# Recognition of ribosome-binding factor A by an antibody Fv

Target, bacterial ribosome-binding factor A: MESLRLKKIESTYKDTMTELLLTSVSDPFLHDVQITEIKISPDLHQARVYFYIADRTREREVLKGFRRSKGFLKKELSVRVQLRYVPDLDFFYDDQVEKNQKMDELFRQINHPK

Starting Fv, numbered sequentially along each chain: VH: QVQLQQSGAEVKKPGSSVKVSCKASGGTFSSNVISWVRQAPGQGLEWMGGIFPRLGHANYAQKFQGRVTITADESTSTAYMELSSLRSEDTAVYYCAQISRRQRGLGYWGKGTLVTVSS VL: SYVLTQPPSASGTPGQRVAISCSGSNSNIGFNLIHWYQQLPGAAPKLLIYSNNNRPSGVPDRFSGSNSGTSASLAISRLQSEDEADYYCAAIDHNLRGWVFGGGTKVTVL

Structure prediction before any mutation:
């Protein structure tokens, strides 16, 4: 029951943050960032926001952009999702996407050795 | 790449409605924004509104509020724009456009749908 | 009138540099990223410059963008006959909660 509600909240946050990045957030450091996953603590006070960018050398730039945009993002999430608690946001690069891409490249090389 | 295919040209009488479709292929539809932009003959570009399909969130320019309805069908990757109470000044080419997620600009455009409103 | 202000026309000869201004406000250019669109005769607009000064793949480096405060500029260096088109600046306006465009600048290559 509570786990299913938490999953819905996480999904709504992910979709809402994606919409905000496309329509409202204008920080140039965030122009190519994708949200891959949001995990929210059971007490709803903390959210881990995972992101991906194709050029990982820009990770520090993106983190700076998120820090500048955090207040705006929290305000908009509180208005659009209408939760009793607005979790604090922490941002992390999603290196699982990068690991999966490397495994796919290796798989292609093995099956197409040329 | 993303391609946007719009429905064909239409001729309408004043007071009627028009519904233009925009089918997306080759990209992400549900978690992206589709906008509608019109251009009257010899005039500039005018944003009408847009939609984020997964959340069903449509937003409209104030000028068109109450006359325009923008919807999306995720199963067919198709957005729709319906403009009601048509007047002669609504004669224009109507474009759909999708945000390029990596660039945040309107990176993909349909070819446009000419809507002519005349008696 | 248009929320963003552009000159209605600009011209140059092949090889020259042409610049197009775009004037806005704190709620659009001064807050959000500015983009530029090229519209060839009879065609849909095409994204030419995104996020102030970046070129999409396939756009020649003779196109460049800049911005300062509530103003932006598109420059076309080494002007060519195929650059004859209409050019629009655009940004999201946070007060109007949507896209705003300039009125367009017709570039003529003499």

All structures and binding outcomes described here were computed, and none came from an assay.

## Heavy-chain loops and the neighbouring light chain

Round 1 changed heavy-chain phenylalanine 52 and arginine 54 to serine, isoleucine 99 to arginine and arginine 104 to valine. Following these substitutions, predicted binding was far weaker than for the starting design, which remained the reference (the best design so far).

Phe52 had rested against target Asp15, Thr18 and Glu19, Arg54 had formed a salt bridge with Asp15, and Ile99 had touched Leu22. Arg104 had hydrogen-bonded to the target backbone at Leu21, Leu30, His31 and Val33, which a valine side chain cannot do. The variant could not be placed reliably, and no single substitution could be blamed.

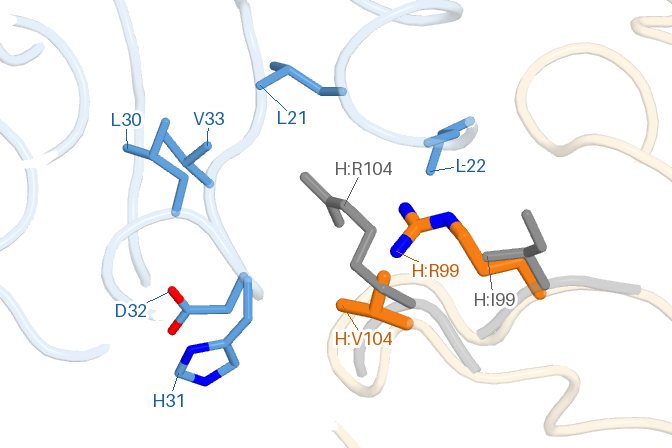
Heavy-chain arginine 104 to valine and isoleucine 99 to arginine are overlaid on the earlier pose, with old side chains gray, new ones orange and target residues, including Leu22 and His31, blue. These views use one predicted model apiece and draw its polar contacts as dashes; the description keeps to bonds found in a majority of the models.

In round 2, light-chain serine 51 to asparagine left predicted affinity about the same. Both small polar residues only grazed target His31, which suggested that little depended on the difference. The reference kept serine.

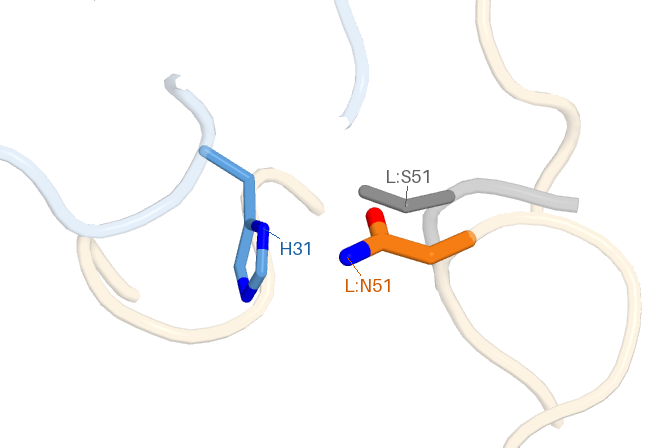
Light-chain serine 51 to asparagine is shown beside target His31.

When round 3 changed light-chain leucine 33 to aspartate, the Fv was predicted to bind worse. Leucine had lain against target Ser26 and Pro28, whereas the variant yielded no dependable complex and was discarded. A carboxylate is costly to remove from water and was probably a poor partner for the nonpolar proline ring.

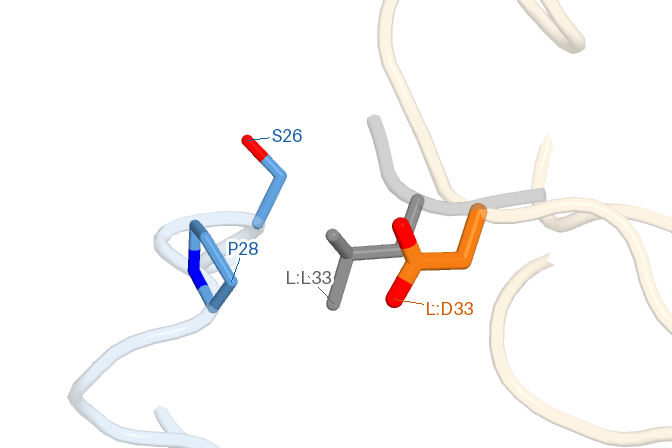
Light-chain leucine 33 to aspartate is shown with target Ser26 and Pro28.

Round 4 changed heavy-chain valine 33 to tyrosine, isoleucine 34 to valine, leucine 55 to serine and arginine 104 to leucine. The predicted consequence was greatly weakened binding, and the reference stood.

Val33 had touched target Leu22, Leu55 had met target Asp15 and Thr16, and Ile34 had lacked a steady partner. Losing the hydrogen bonds of Arg104 was a plausible cause, as was crowding by tyrosine, but the variant's placement was too uncertain to decide.

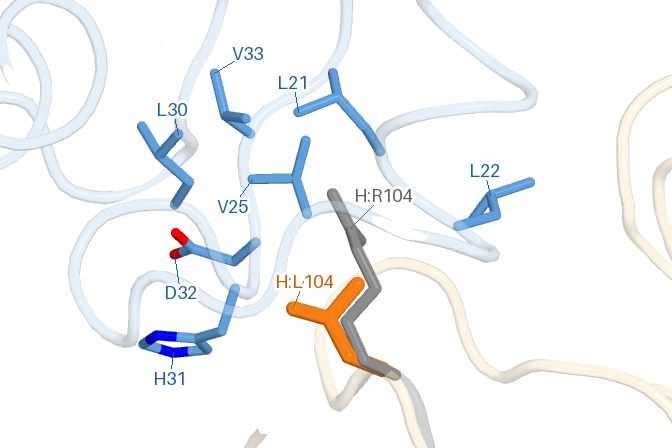
Heavy-chain arginine 104 to leucine is overlaid on the earlier pose near target Leu21, Leu30 and His31.

For light-chain phenylalanine 31 to serine, round 5 computed tighter binding, and this variant became the reference. Both residues hydrogen-bonded to target Ser26 through their own backbone, so the contacts did not explain the gain. The aromatic ring was apparently dispensable.

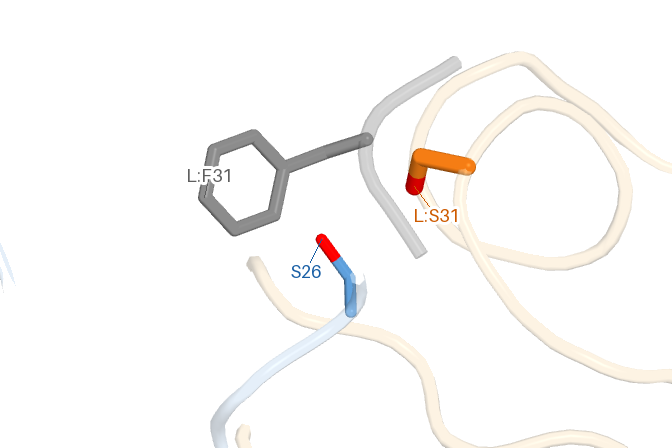
Light-chain phenylalanine 31 to serine is shown beside target Ser26.

## CDR-H2 and the target helix

Round 6 combined heavy-chain phenylalanine 52 to aspartate with light-chain serine 51 to glycine and isoleucine 92 to histidine. Afterwards the modelled Fv bound far more weakly, in a different orientation, and none of these was kept.

Asp52 only brushed target Leu22, giving up the ring's contacts along the helix. Gly51 had no steady partner, while His92 retained contact with target Thr23 and hydrogen-bonded to Glu19. Aspartate may have been repelled by the target's acidic Asp15 and Glu19, although its effect was not isolated.

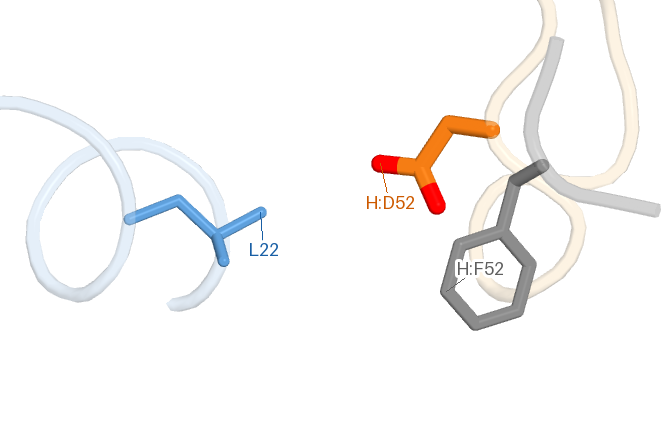
Heavy-chain phenylalanine 52 to aspartate is shown near target Leu22, with the old binder laid onto the new pose.

Round 7 changed heavy-chain arginine 54 to tyrosine, leucine 55 to arginine and histidine 57 to asparagine, plus light-chain serine 51 to asparagine. Together they rendered predicted binding far weaker, leaving the reference unchanged.

No trustworthy pose emerged. Tyrosine could not have preserved the salt bridge to target Asp15, and the packing of Leu55 and the hydrogen bond from His57 to target Glu19 were also at risk. Because light-chain Asn51 had been neutral alone, suspicion fell on the heavy chain.

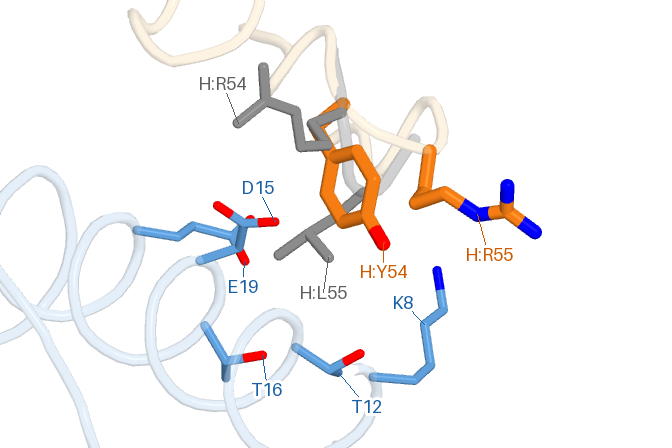
Heavy-chain arginine 54 to tyrosine and leucine 55 to arginine are overlaid on the earlier pose near target Asp15, Thr16 and Glu19.

## The CDR3 loops and their surroundings

When round 8 changed light-chain tryptophan 99 to threonine, the Fv was predicted to bind about equally well. Neither residue touched the target consistently, which probably explained the tolerance for so large a change in size. The reference kept tryptophan.

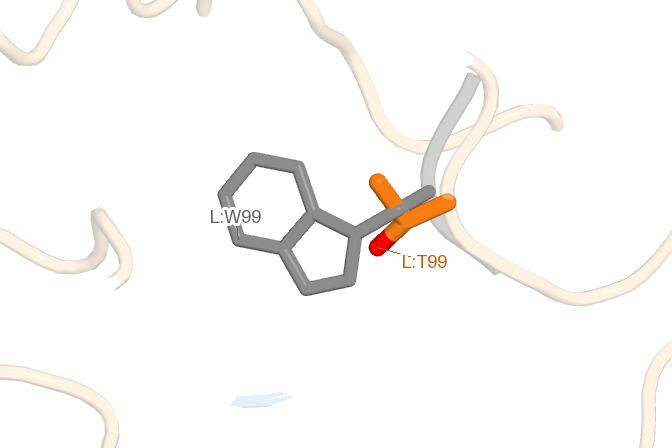
Light-chain tryptophan 99 to threonine is shown with no target residue near enough to draw.

Round 9 joined heavy-chain arginine 101 to isoleucine and glutamine 103 to threonine with light-chain leucine 33 to threonine and tryptophan 99 to threonine. The predicted consequence was strengthened binding, and all four entered the reference.

Heavy-chain residue 101 shifted its contact from target Leu22 to Gln34, and Thr103 grazed target His31. Light-chain Thr33 still met target Pro28 and added a hydrogen bond to the Ser26 backbone, although light-chain Ser31 lost its bond to Ser26. Thr99 had no steady contact. Uncharged threonine, with both a methyl and a hydroxyl, may have suited position 33 where aspartate had not, but the credit belonged to the group.

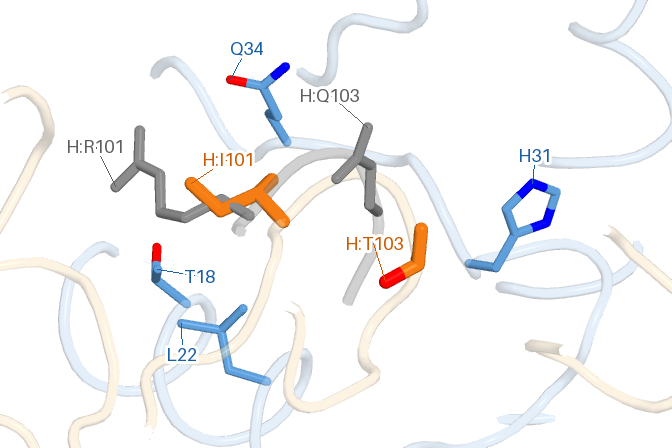
Heavy-chain arginine 101 to isoleucine and glutamine 103 to threonine are shown with target Leu22, His31 and Gln34.

For heavy-chain phenylalanine 52 to tyrosine, isoleucine 101 to methionine and threonine 103 to asparagine, round 10 computed weaker binding, and the reference held.

Tyr52 hydrogen-bonded to the backbone of target Asp15 but no longer packed against Asp15 or Thr18. Met101 reached target Leu21, Leu22 and Val33, while heavy-chain Ile99 and Arg104 lost touch with Leu22 and Asn103 found no partner. The new contacts may simply have displaced better ones.

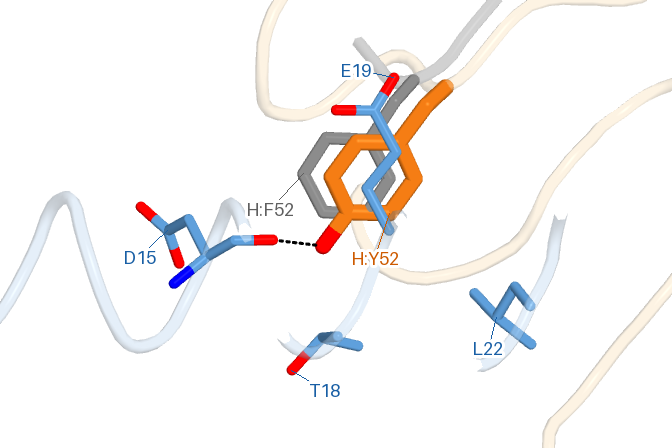
Heavy-chain phenylalanine 52 to tyrosine is shown with target Asp15, Thr18, Glu19 and Leu22.

## The CDR1 and CDR2 loops of both chains

Round 11 changed heavy-chain arginine 54 to lysine, with light-chain serine 51 to alanine and asparagine 52 to proline. Following these substitutions, the modelled Fv bound more strongly and became the reference.

Lys54 preserved the salt bridge to target Asp15. Where the polar light-chain pair had scarcely reached the target, Ala51 now lay against Pro28, and Pro52 against Pro28 and Phe29. Heavy-chain Ile101 and Arg102 also gained backbone-to-backbone hydrogen bonds with target Asp32, while Arg104 gave up some contacts. A better nonpolar match to the target loop was a likely contributor, though it was not tested separately.

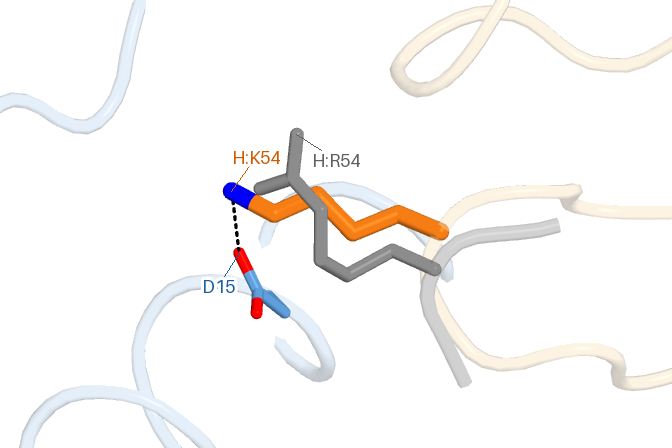
Heavy-chain arginine 54 to lysine is shown beside target Asp15.

In round 12, heavy-chain serine 31 to aspartate and phenylalanine 52 to asparagine, with light-chain threonine 33 to histidine, rendered predicted affinity far lower. None was retained.

Asp31 remained marginal, like the serine before it, and His33 kept the bond to the backbone of target Ser26. Asn52 hydrogen-bonded to target Glu19 but surrendered the ring's contacts with Asp15, Thr18 and Leu22. A polar bond seemed a poor exchange for broad aromatic packing.

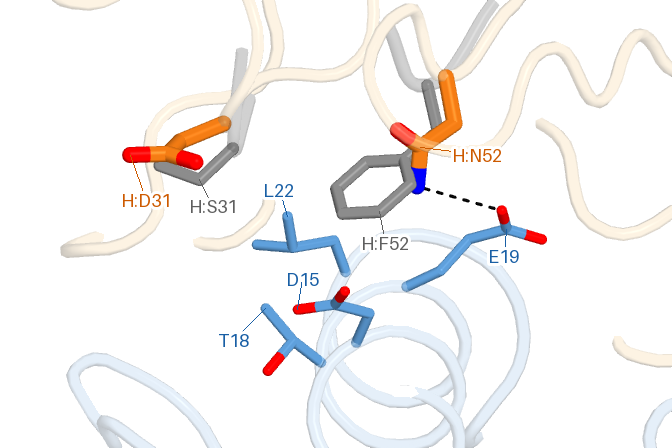
Heavy-chain phenylalanine 52 to asparagine and serine 31 to aspartate are shown with target Asp15, Thr18, Glu19 and Leu22.

## Around CDR-H2 and CDR-L3

Round 13 changed heavy-chain leucine 55 and histidine 57 to asparagine and serine 100 to valine, plus light-chain arginine 97 to glutamine. With these made, the Fv was predicted to bind far worse, and the reference stayed.

Both asparagines hydrogen-bonded to target Glu19, and Gln97 bonded to target Glu76 and Arg80, where arginine had made no steady contact. However, the packing of Leu55 against target Asp15 disappeared, as did the backbone bonds to target Asp32 and the faint contact of Ser100 with target Leu22. The added polar contacts apparently did not compensate.

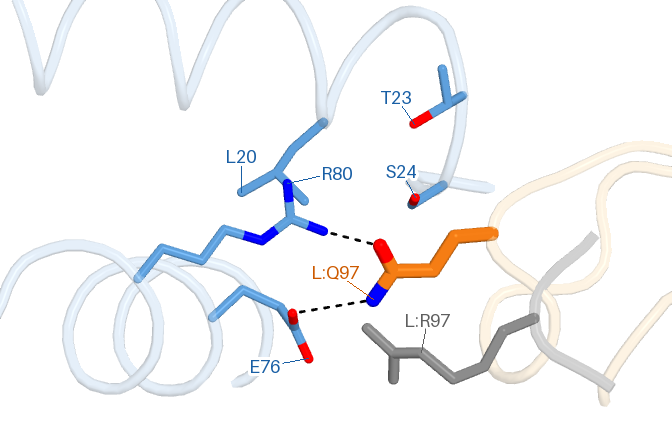
Light-chain arginine 97 to glutamine is shown with target Ser24, Glu76 and Arg80.

Round 14 changed only heavy-chain leucine 55 to arginine. The predicted consequence was greatly weakened binding, so leucine remained.

Arginine kept the contact with target Asp15 and added a salt bridge to Glu19 and hydrogen bonds to Thr16 and the Arg80 backbone. Yet heavy-chain Ile101 lost target Leu22, and both Ile101 and Arg102 lost their backbone bonds to target Asp32. Accommodating the long charged side chain may have loosened the hold of CDR-H3, a cost invisible at the substituted site.

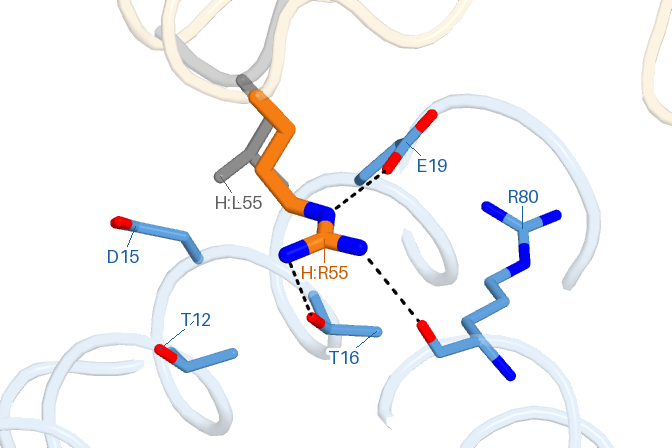
Heavy-chain leucine 55 to arginine is shown with target Asp15, Thr16, Glu19 and Arg80.

For heavy-chain serine 31 to phenylalanine with light-chain proline 52 to valine, histidine 94 to tryptophan and arginine 97 to aspartate, round 15 computed far weaker binding. The variant was dropped.

Pro52 had covered target Pro28 and Phe29, and His94 had touched target Ser26, while the other two positions had made little contact. Lost fit or added bulk could have been responsible, but without a reliable pose the cause remained open.

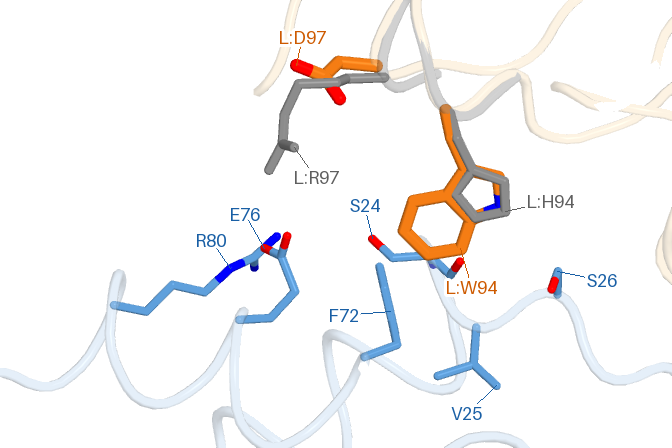
Light-chain histidine 94 to tryptophan and arginine 97 to aspartate are overlaid on the earlier pose near target Ser26, Glu76 and Arg80.

## The whole interface

The best design was the reference from round 11, predicted to bind far better than the start and modelled with confidence. It carried heavy-chain Lys54, Ile101 and Thr103, and light-chain Ser31, Thr33, Ala51, Pro52 and Thr99.

Final Fv: VH: QVQLQQSGAEVKKPGSSVKVSCKASGGTFSSNVISWVRQAPGQGLEWMGGIFPKLGHANYAQKFQGRVTITADESTSTAYMELSSLRSEDTAVYYCAQISIRTRGLGYWGKGTLVTVSS VL: SYVLTQPPSASGTPGQRVAISCSGSNSNIGSNTIHWYQQLPGAAPKLLIYAPNNRPSGVPDRFSGSNSGTSASLAISRLQSEDEADYYCAAIDHNLRGTVFGGGTKVTVL

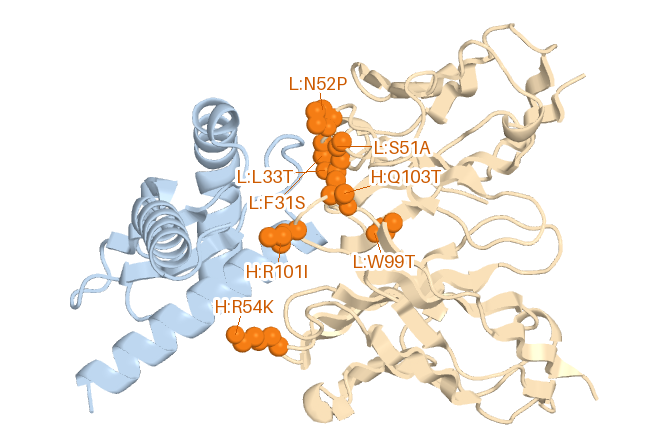
The final complex is shown with the target pale blue, the binder pale orange and side chains that differ from the start as orange spheres.

Along the target helix from Asp15 to Leu22, the predictions favored a heavy chain with phenylalanine at 52, a positive charge at 54 facing Asp15, leucine at 55 and a hydrogen-bonding residue at 57 facing Glu19. Aliphatic residues at 33, 99 and 101 met Leu22.

Along the target loop from Val25 to Asp32, they favored hydrogen bonds from heavy-chain Arg104 and the backbone of residues 101 and 102. The preferred light chain had small uncharged polar residues at 31 and 33 near target Ser26, and compact nonpolar ones at 51 and 52 against target Pro28 and Phe29. Most of these preferences were inferred from grouped substitutions.

The predictions most directly disfavored aspartate at light-chain 33 and arginine at heavy-chain 55, each tested alone. They also went against every combination that replaced heavy-chain Phe52 or Arg104, and against new polar contacts gained at the expense of the backbone bonds to target Asp32.